The starting design is an 88-residue minibinder that lays its second and third helices against a TusA-related sulfurtransferase from Anaerobranca.

The target's sequence: MKEHFFNCGTETSLDLKRLRKQLKEMEVNDRIVIRLEGADAQQSEGIVEELERQGFDFQPHGGHEREYYYTAIKTR

The starting binder: MVFSIEEIEDKLDEIYDKLARKHPGFSESTFDFMKFMILRQARRNLERMSDEEAQEETEKLIKRFVRLFARILERRERRELREELERQ

The predicted pose of the binder on its target:
């Protein structure tokens, strides 16, 4: 069981391509934290679509310190 | 017909109350994520288009995010129910 980290910047389509590749290479029960530094609403929707398509269980997080991120685990 | 960030925020707080009652697992952290993304985009919409266009685009965004987050919550509830039944 490995933990992975991914940071989304302002390069929406390139970041989504990179994310898609990393998610595809992850094994079942691997975990990932996807940080949204400067991501916009369209990018956050795109991230959810990729997580759903690739069989992840995930949760969005926000709160104190203005940190916004997803935590996810691959279930299939 | 007045469209303001304050009115959007009030609407989102009402949506949170409804979602939290229906979905006990809907955390304040998850709502803060949704609220931040919607409000940031609403501010951008107001800067880049007419008030009428900004209202329309922002309302579409709110509907998409509410549907998205409800789907996320329902998936999690089904998983938790399945796990609970397996323990019985």
């Amino acid at each position: 069981m490995k933990e992975h980290f991914f940071n989304c910047g302002t390069e929406t389509s390139l970041d989504l391509k990179r994310l898609r590749k990393q998610l595809k290479e992850m094994e079942v029960n691997d975990r990932i934290v996807i940080r949204l530094e400067g991501a916009d609403a369209q990018q956050s929707e795109g991230i959810v679509e990729e997580l759903e398509r690739q069989g992840f269980d995930f949760q969005p997080h926000g709160g104190h310190e203005r940190e916004y991120y997803y935590t996810a685990i691959k279930t299939r | 017909m007045v469209f303001s960030i304050e009115e959007i925020e009030d609407k989102l707080d009402e949506i949170y109350d409804k979602l939290a009652r229906k979905h006990p697992g809907f955390s304040e952290s998850t709502f803060d994520f949704m609220k931040f993304m919607i409000l940031r985009q609403a501010r951008r919409n107001l800067e880049r288009m007419s008030d009428e266009e900004a209202q329309e685009e922002t309302e579409k965004l709110i509907k998409r995010f509410v549907r998205l987050f409800a789907r996320i919550l329902e998936r999690r509830e089904r998983r938790e129910l399945r796990e609970e039944l397996e323990r019985q």

The second helix meets the target's strands and loops, with the binder's Phe33 among target residues including Leu36, Pro60, Tyr68 and Tyr70. The third runs along a target helix and the neighboring strand, its arginines facing the target's Glu45, Glu52 and Asp57. Every structure and binding outcome here is computed rather than measured. Each round makes one change to the template, the best design so far.

Would changing phenylalanine 36 to histidine let the binder outcompete the starting design? Yes, plausibly it would. Phe36, in the second helix, rests against the target's Tyr68. Histidine keeps that contact and adds a hydrogen bond to the tyrosine, while the binder's Met37 now touches it too. A ring that can also hydrogen-bond seems to suit this partner. His36 joins the template.

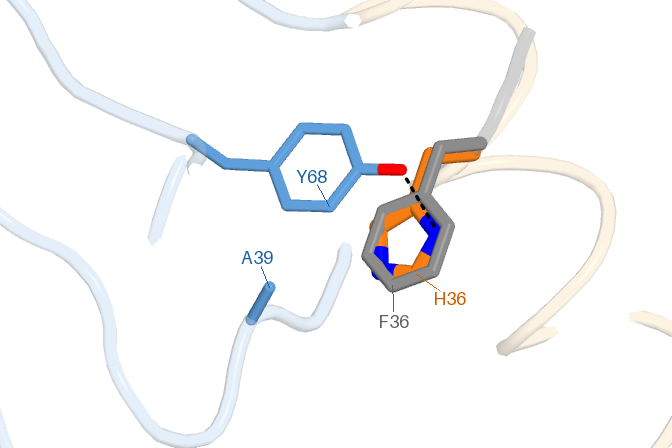
Phenylalanine 36 to histidine, with the old side chain gray, the new one orange, and the target's Ala39 and Tyr68 blue. The close-ups each come from a single predicted structure, whose polar contacts are dashed; a bond that most other predictions lack is treated as absent in the text.

Does serine 29 to isoleucine improve or worsen predicted binding? It worsens it sharply. Ser29, in the second helix, hydrogen-bonds to the backbone of the target's Gly62, including through its own backbone. With isoleucine, the binder finds no reliable placement. A branched, greasy side chain probably cannot sit so close to that loop, so serine stays.

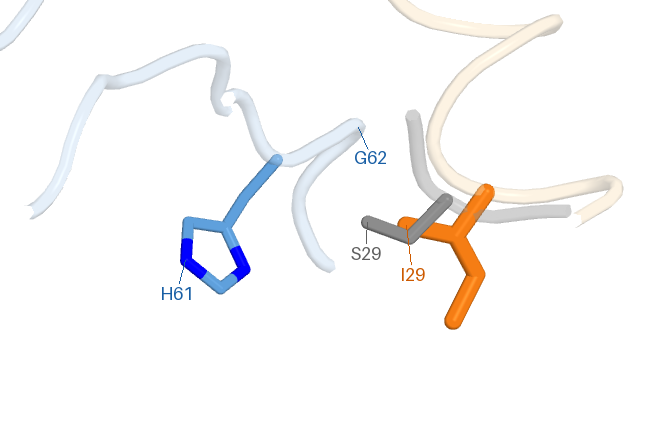
Serine 29 to isoleucine, beside the target's His61 and Gly62.

Does arginine 75 to glutamine improve the fit? No, modelled binding worsens. From the third helix, Arg75 forms a salt bridge with the target's Glu52. Glutamine, shorter and uncharged, only grazes the target's Glu52 and Asp57. This acidic patch appears to want a positive charge, and the template keeps its arginine.

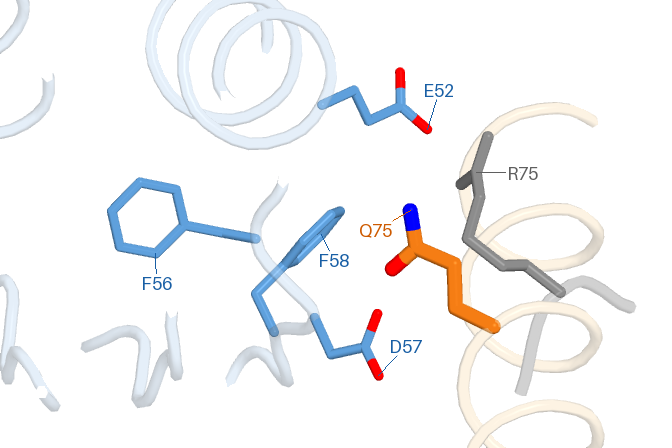
Arginine 75 to glutamine, with the target's Glu52, Phe56, Asp57 and Phe58.

True or false: changing leucine 68 to phenylalanine loosens the binder's hold. True, and by a lot, the prediction says. The binder's Leu68, in the third helix, lies against the target's Glu45 and Val48. Phenylalanine leaves the docking uncertain, perhaps because there is too little room between the helices for a rigid ring. The change is dropped.

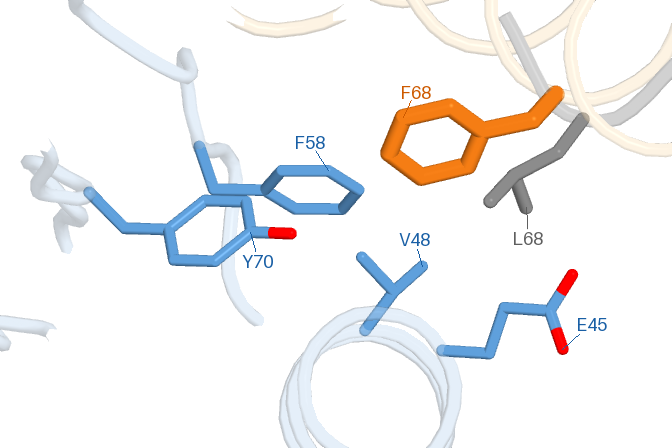
Leucine 68 to phenylalanine, near the target's Glu45, Val48, Phe58 and Tyr70.

Does threonine in place of arginine 64 reduce predicted affinity? Yes, steeply. Arg64 reaches from the third helix to form a salt bridge with the target's Glu45. Threonine has neither the length nor the charge for that, and no dependable complex emerges. Arginine remains.

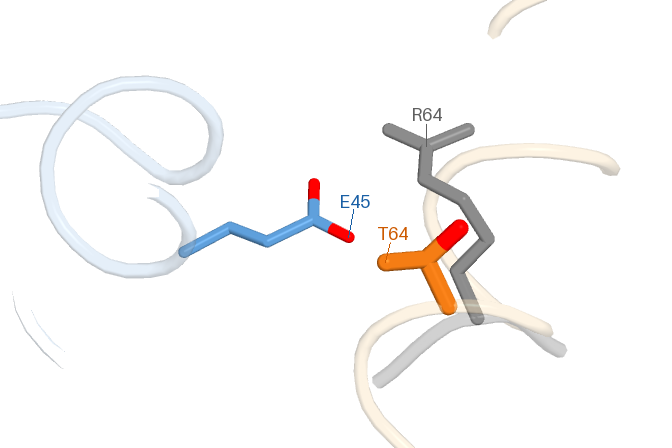
Arginine 64 to threonine, opposite the target's Glu45.

Should we expect arginine 64 to lysine to leave binding intact, or change it? Expect a change for the worse. Lysine keeps the salt bridge to the target's Glu45, and the binder's Ser27 gains a hydrogen bond to the target's Gln59, so the contacts don't explain the decline. Arginine's broad, flat tip may engage the glutamate better. The template is unchanged.

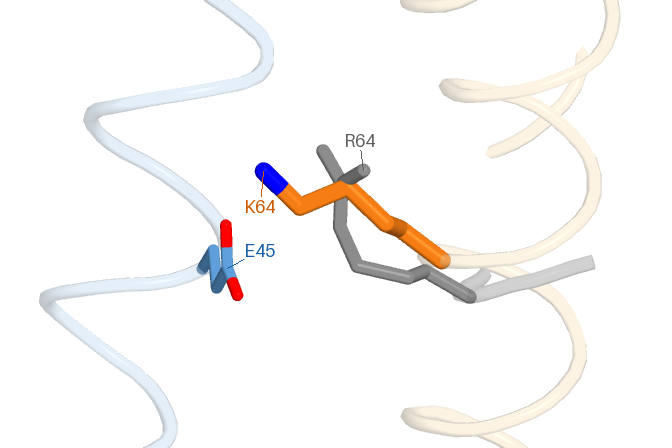
Arginine 64 to lysine, with the target's Glu45.

Would a variant changing phenylalanine 69 to glutamine beat the template? No, it would plausibly lose. Phe69, in the third helix, leans on the target's Pro60, which glutamine hardly reaches. The binder's Phe33, Met37 and Phe65 also give up contacts, suggesting that the ring supports the surrounding hydrophobic cluster. Phe69 is kept.

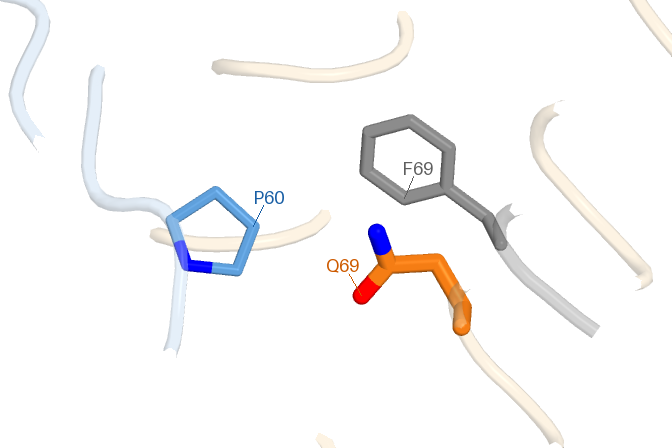
Phenylalanine 69 to glutamine, beside the target's Pro60.

Is threonine 30 to phenylalanine a help or a hindrance? A major hindrance to predicted binding. Thr30, in the second helix, nestles against the target's Pro60 and hydrogen-bonds to its backbone. Phenylalanine has no hydroxyl to offer and is probably too bulky, and the model cannot settle on a binding position. Threonine stays.

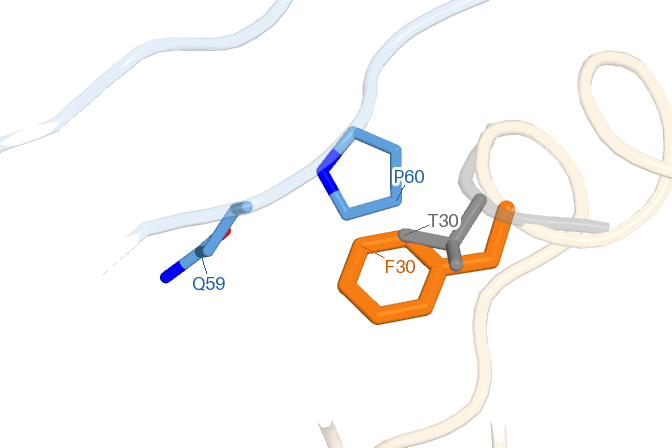
Threonine 30 to phenylalanine, near the target's Gln59 and Pro60.

Does phenylalanine 65 to leucine make the surfaces more complementary? No, computed binding weakens. Phe65, in the third helix, covers the target's Ala41 and Glu45. Leucine keeps only Glu45, and the binder's Met37 slips off the target's Tyr68. Leucine is hydrophobic but apparently too small to span this patch, so it is passed over.

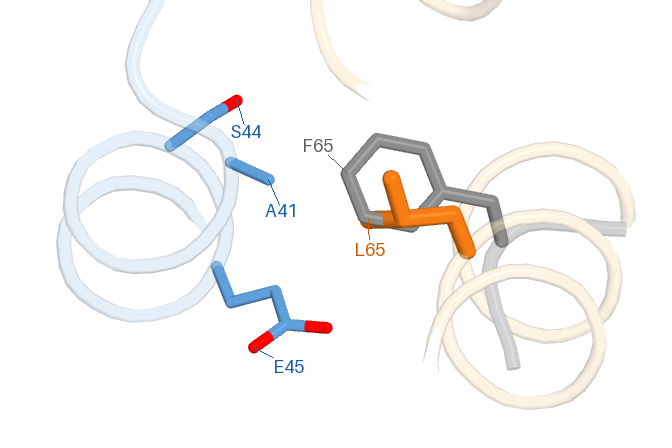
Phenylalanine 65 to leucine, facing the target's Ala41, Ser44 and Glu45.

True or false: changing arginine 44 to proline makes the binder hold less tightly. True, in the model. Arg44, in the second helix, forms a salt bridge with the target's Asp40, whereas proline makes no lasting contact. The binder's Thr30, Phe33 and Leu61 lose contacts too, which hints that proline distorts the helix. The template keeps Arg44.

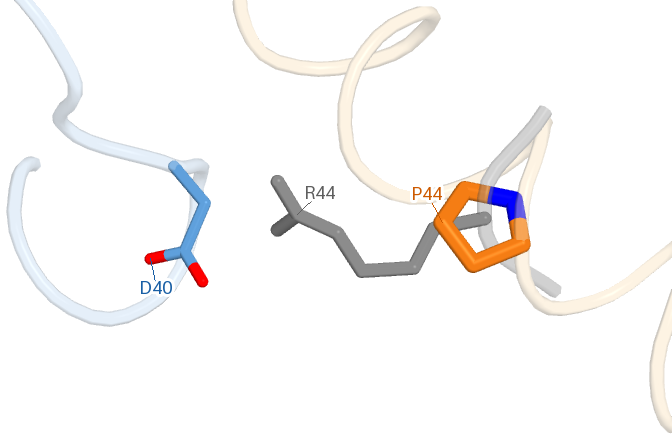
Arginine 44 to proline, with the target's Asp40.

Does isoleucine 72 to alanine lower the expected affinity? No, it raises it greatly. Ile72, in the third helix, touches the target's Val48 and Phe58, and alanine retains only Phe58. However, the binder's Phe69 now reaches the target's Phe58 and Tyr70, and its Phe33 reaches Tyr69, although its Met37 leaves Tyr68. Removing bulk seems to let the aromatic rings settle closer. Ala72 joins His36 in the template.

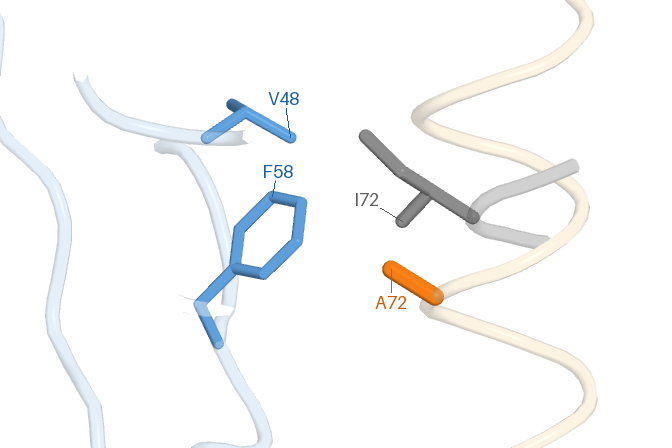
Isoleucine 72 to alanine, against the target's Val48 and Phe58.

Will arginine 79 to histidine leave binding as it is? No, the prediction shifts for the worse. Arg79, late in the third helix, pairs with the target's Asp57. Histidine, shorter and mostly uncharged, holds no consistent contact, which probably explains the decline. The binder's Arg76 also trades its hydrogen bond with the target's Gln59 for one to the backbone of Phe58. Arg79 stays.

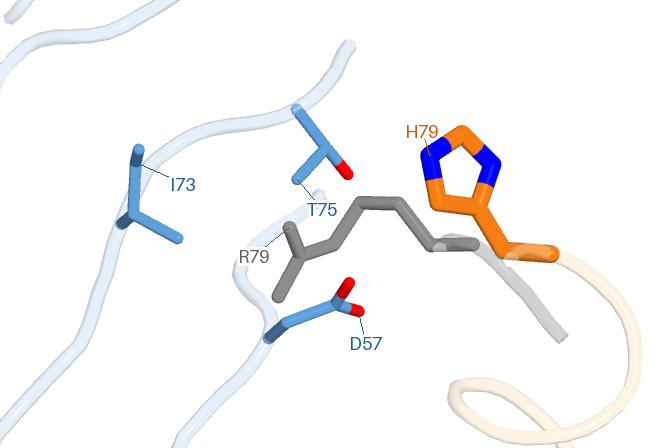
Arginine 79 to histidine, near the target's Asp57, Ile73 and Thr75.

Would changing leucine 68 to alanine outdo the template? Yes, plausibly. Leucine presses on the target's Val48, while alanine just brushes the area. The gains come in the second helix: His36 hydrogen-bonds to the backbone of the target's Ala39, and Met37 meets the target's Ala39 and Asp40. Some contacts disappear, including Arg44's salt bridge. Together with the phenylalanine result, this suggests that less bulk here lets the binder seat better. Ala68 enters the template.

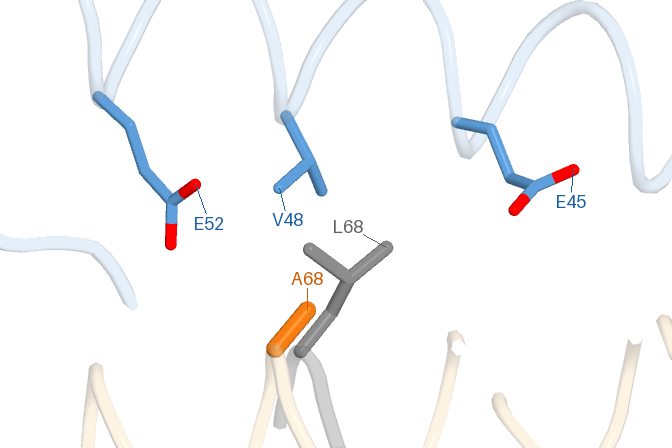
Leucine 68 to alanine, with the target's Glu45, Val48 and Glu52.

Does phenylalanine 65 to glutamine strengthen or weaken predicted binding? It weakens it severely. Phe65 now spans the target's Ala41, Ser44 and Glu45, and glutamine only skims the last two. The binder's Arg44 regains its salt bridge, but His36 loses its bond to the target's Ala39. As with leucine, the missing broad, nonpolar face is the likely problem. Phe65 remains.

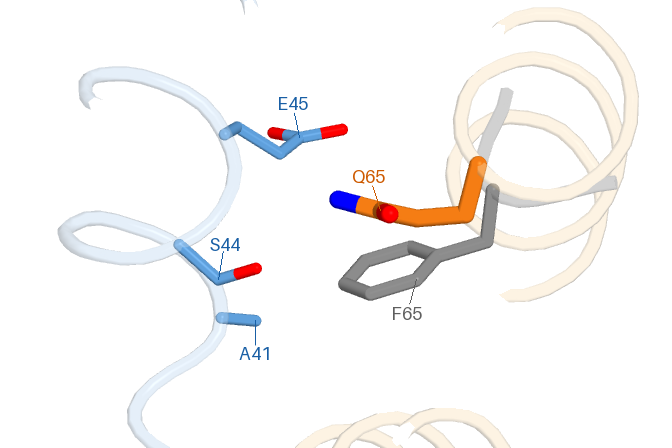
Phenylalanine 65 to glutamine, opposite the target's Ala41, Ser44 and Glu45.

Does phenylalanine 33 to arginine improve complementarity? No, modelled binding gets much worse. Phe33 fills the site lined by the target's Leu36, Ser44, Pro60, His61, Tyr68 and Tyr70. Arginine instead hydrogen-bonds to the backbone of the target's Gly63 and Glu65. The whole binder shifts, breaking backbone bonds made by its Ser29 and Thr30. The largely nonpolar site probably cannot accommodate a charge, and phenylalanine is retained.

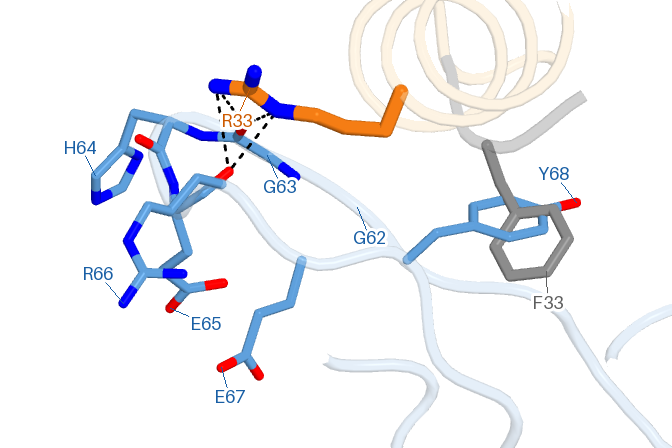
Phenylalanine 33 to arginine, beside the target's Gly62 through Tyr68.

True or false: changing alanine 72 to serine loosens binding. True, with a large predicted loss. Serine keeps alanine's contact with the target's Phe58 and even hydrogen-bonds to its backbone. But the binder's His36 and Met37 lose contacts with the target's Ala39 and Asp40, and its Arg75 sits close to the like-charged Arg76. The hydroxyl may pull the helix out of position, though the contacts don't fully explain so large a drop. Alanine stays.

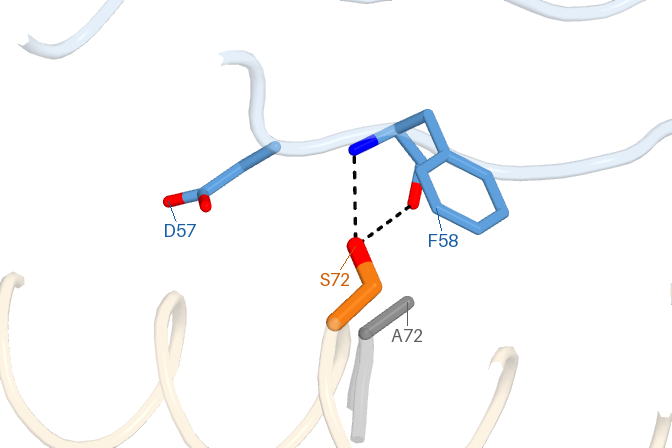
Alanine 72 to serine, with the target's Asp57 and Phe58.

The best design overall carries phenylalanine 36 to histidine, isoleucine 72 to alanine and leucine 68 to alanine. It is predicted to bind far better than the starting design, with a confidently modelled interface.

Its sequence: MVFSIEEIEDKLDEIYDKLARKHPGFSESTFDFMKHMILRQARRNLERMSDEEAQEETEKLIKRFVRAFARALERRERRELREELERQ

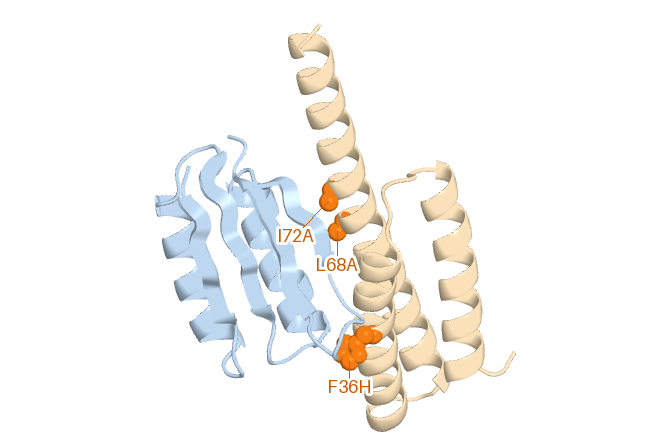
The final complex, with the target pale blue, the binder pale orange, and the changed side chains as orange spheres.

For this target, the predictions favor a binder with an aromatic core: Phe33 in the site around the target's Pro60 and Tyr70, Phe65 over the target's Ala41, and Phe69 against the target's Phe58 and Pro60. Beside that core, they favor alanine at binder positions 68 and 72, apparently to let the surfaces close up. Small polar residues at 29 and 30 bond to the target's backbone, and histidine at 36 bonds to the target's Tyr68 and Ala39. Arginines at 64, 75 and 79 pair with the target's Glu45, Glu52 and Asp57.

The predictions argue against bulk at binder positions 29, 30, 68 and 72, a hydroxyl at 72, replacing the core rings with smaller, polar or charged side chains, proline at 44, and shortening or neutralizing those arginines.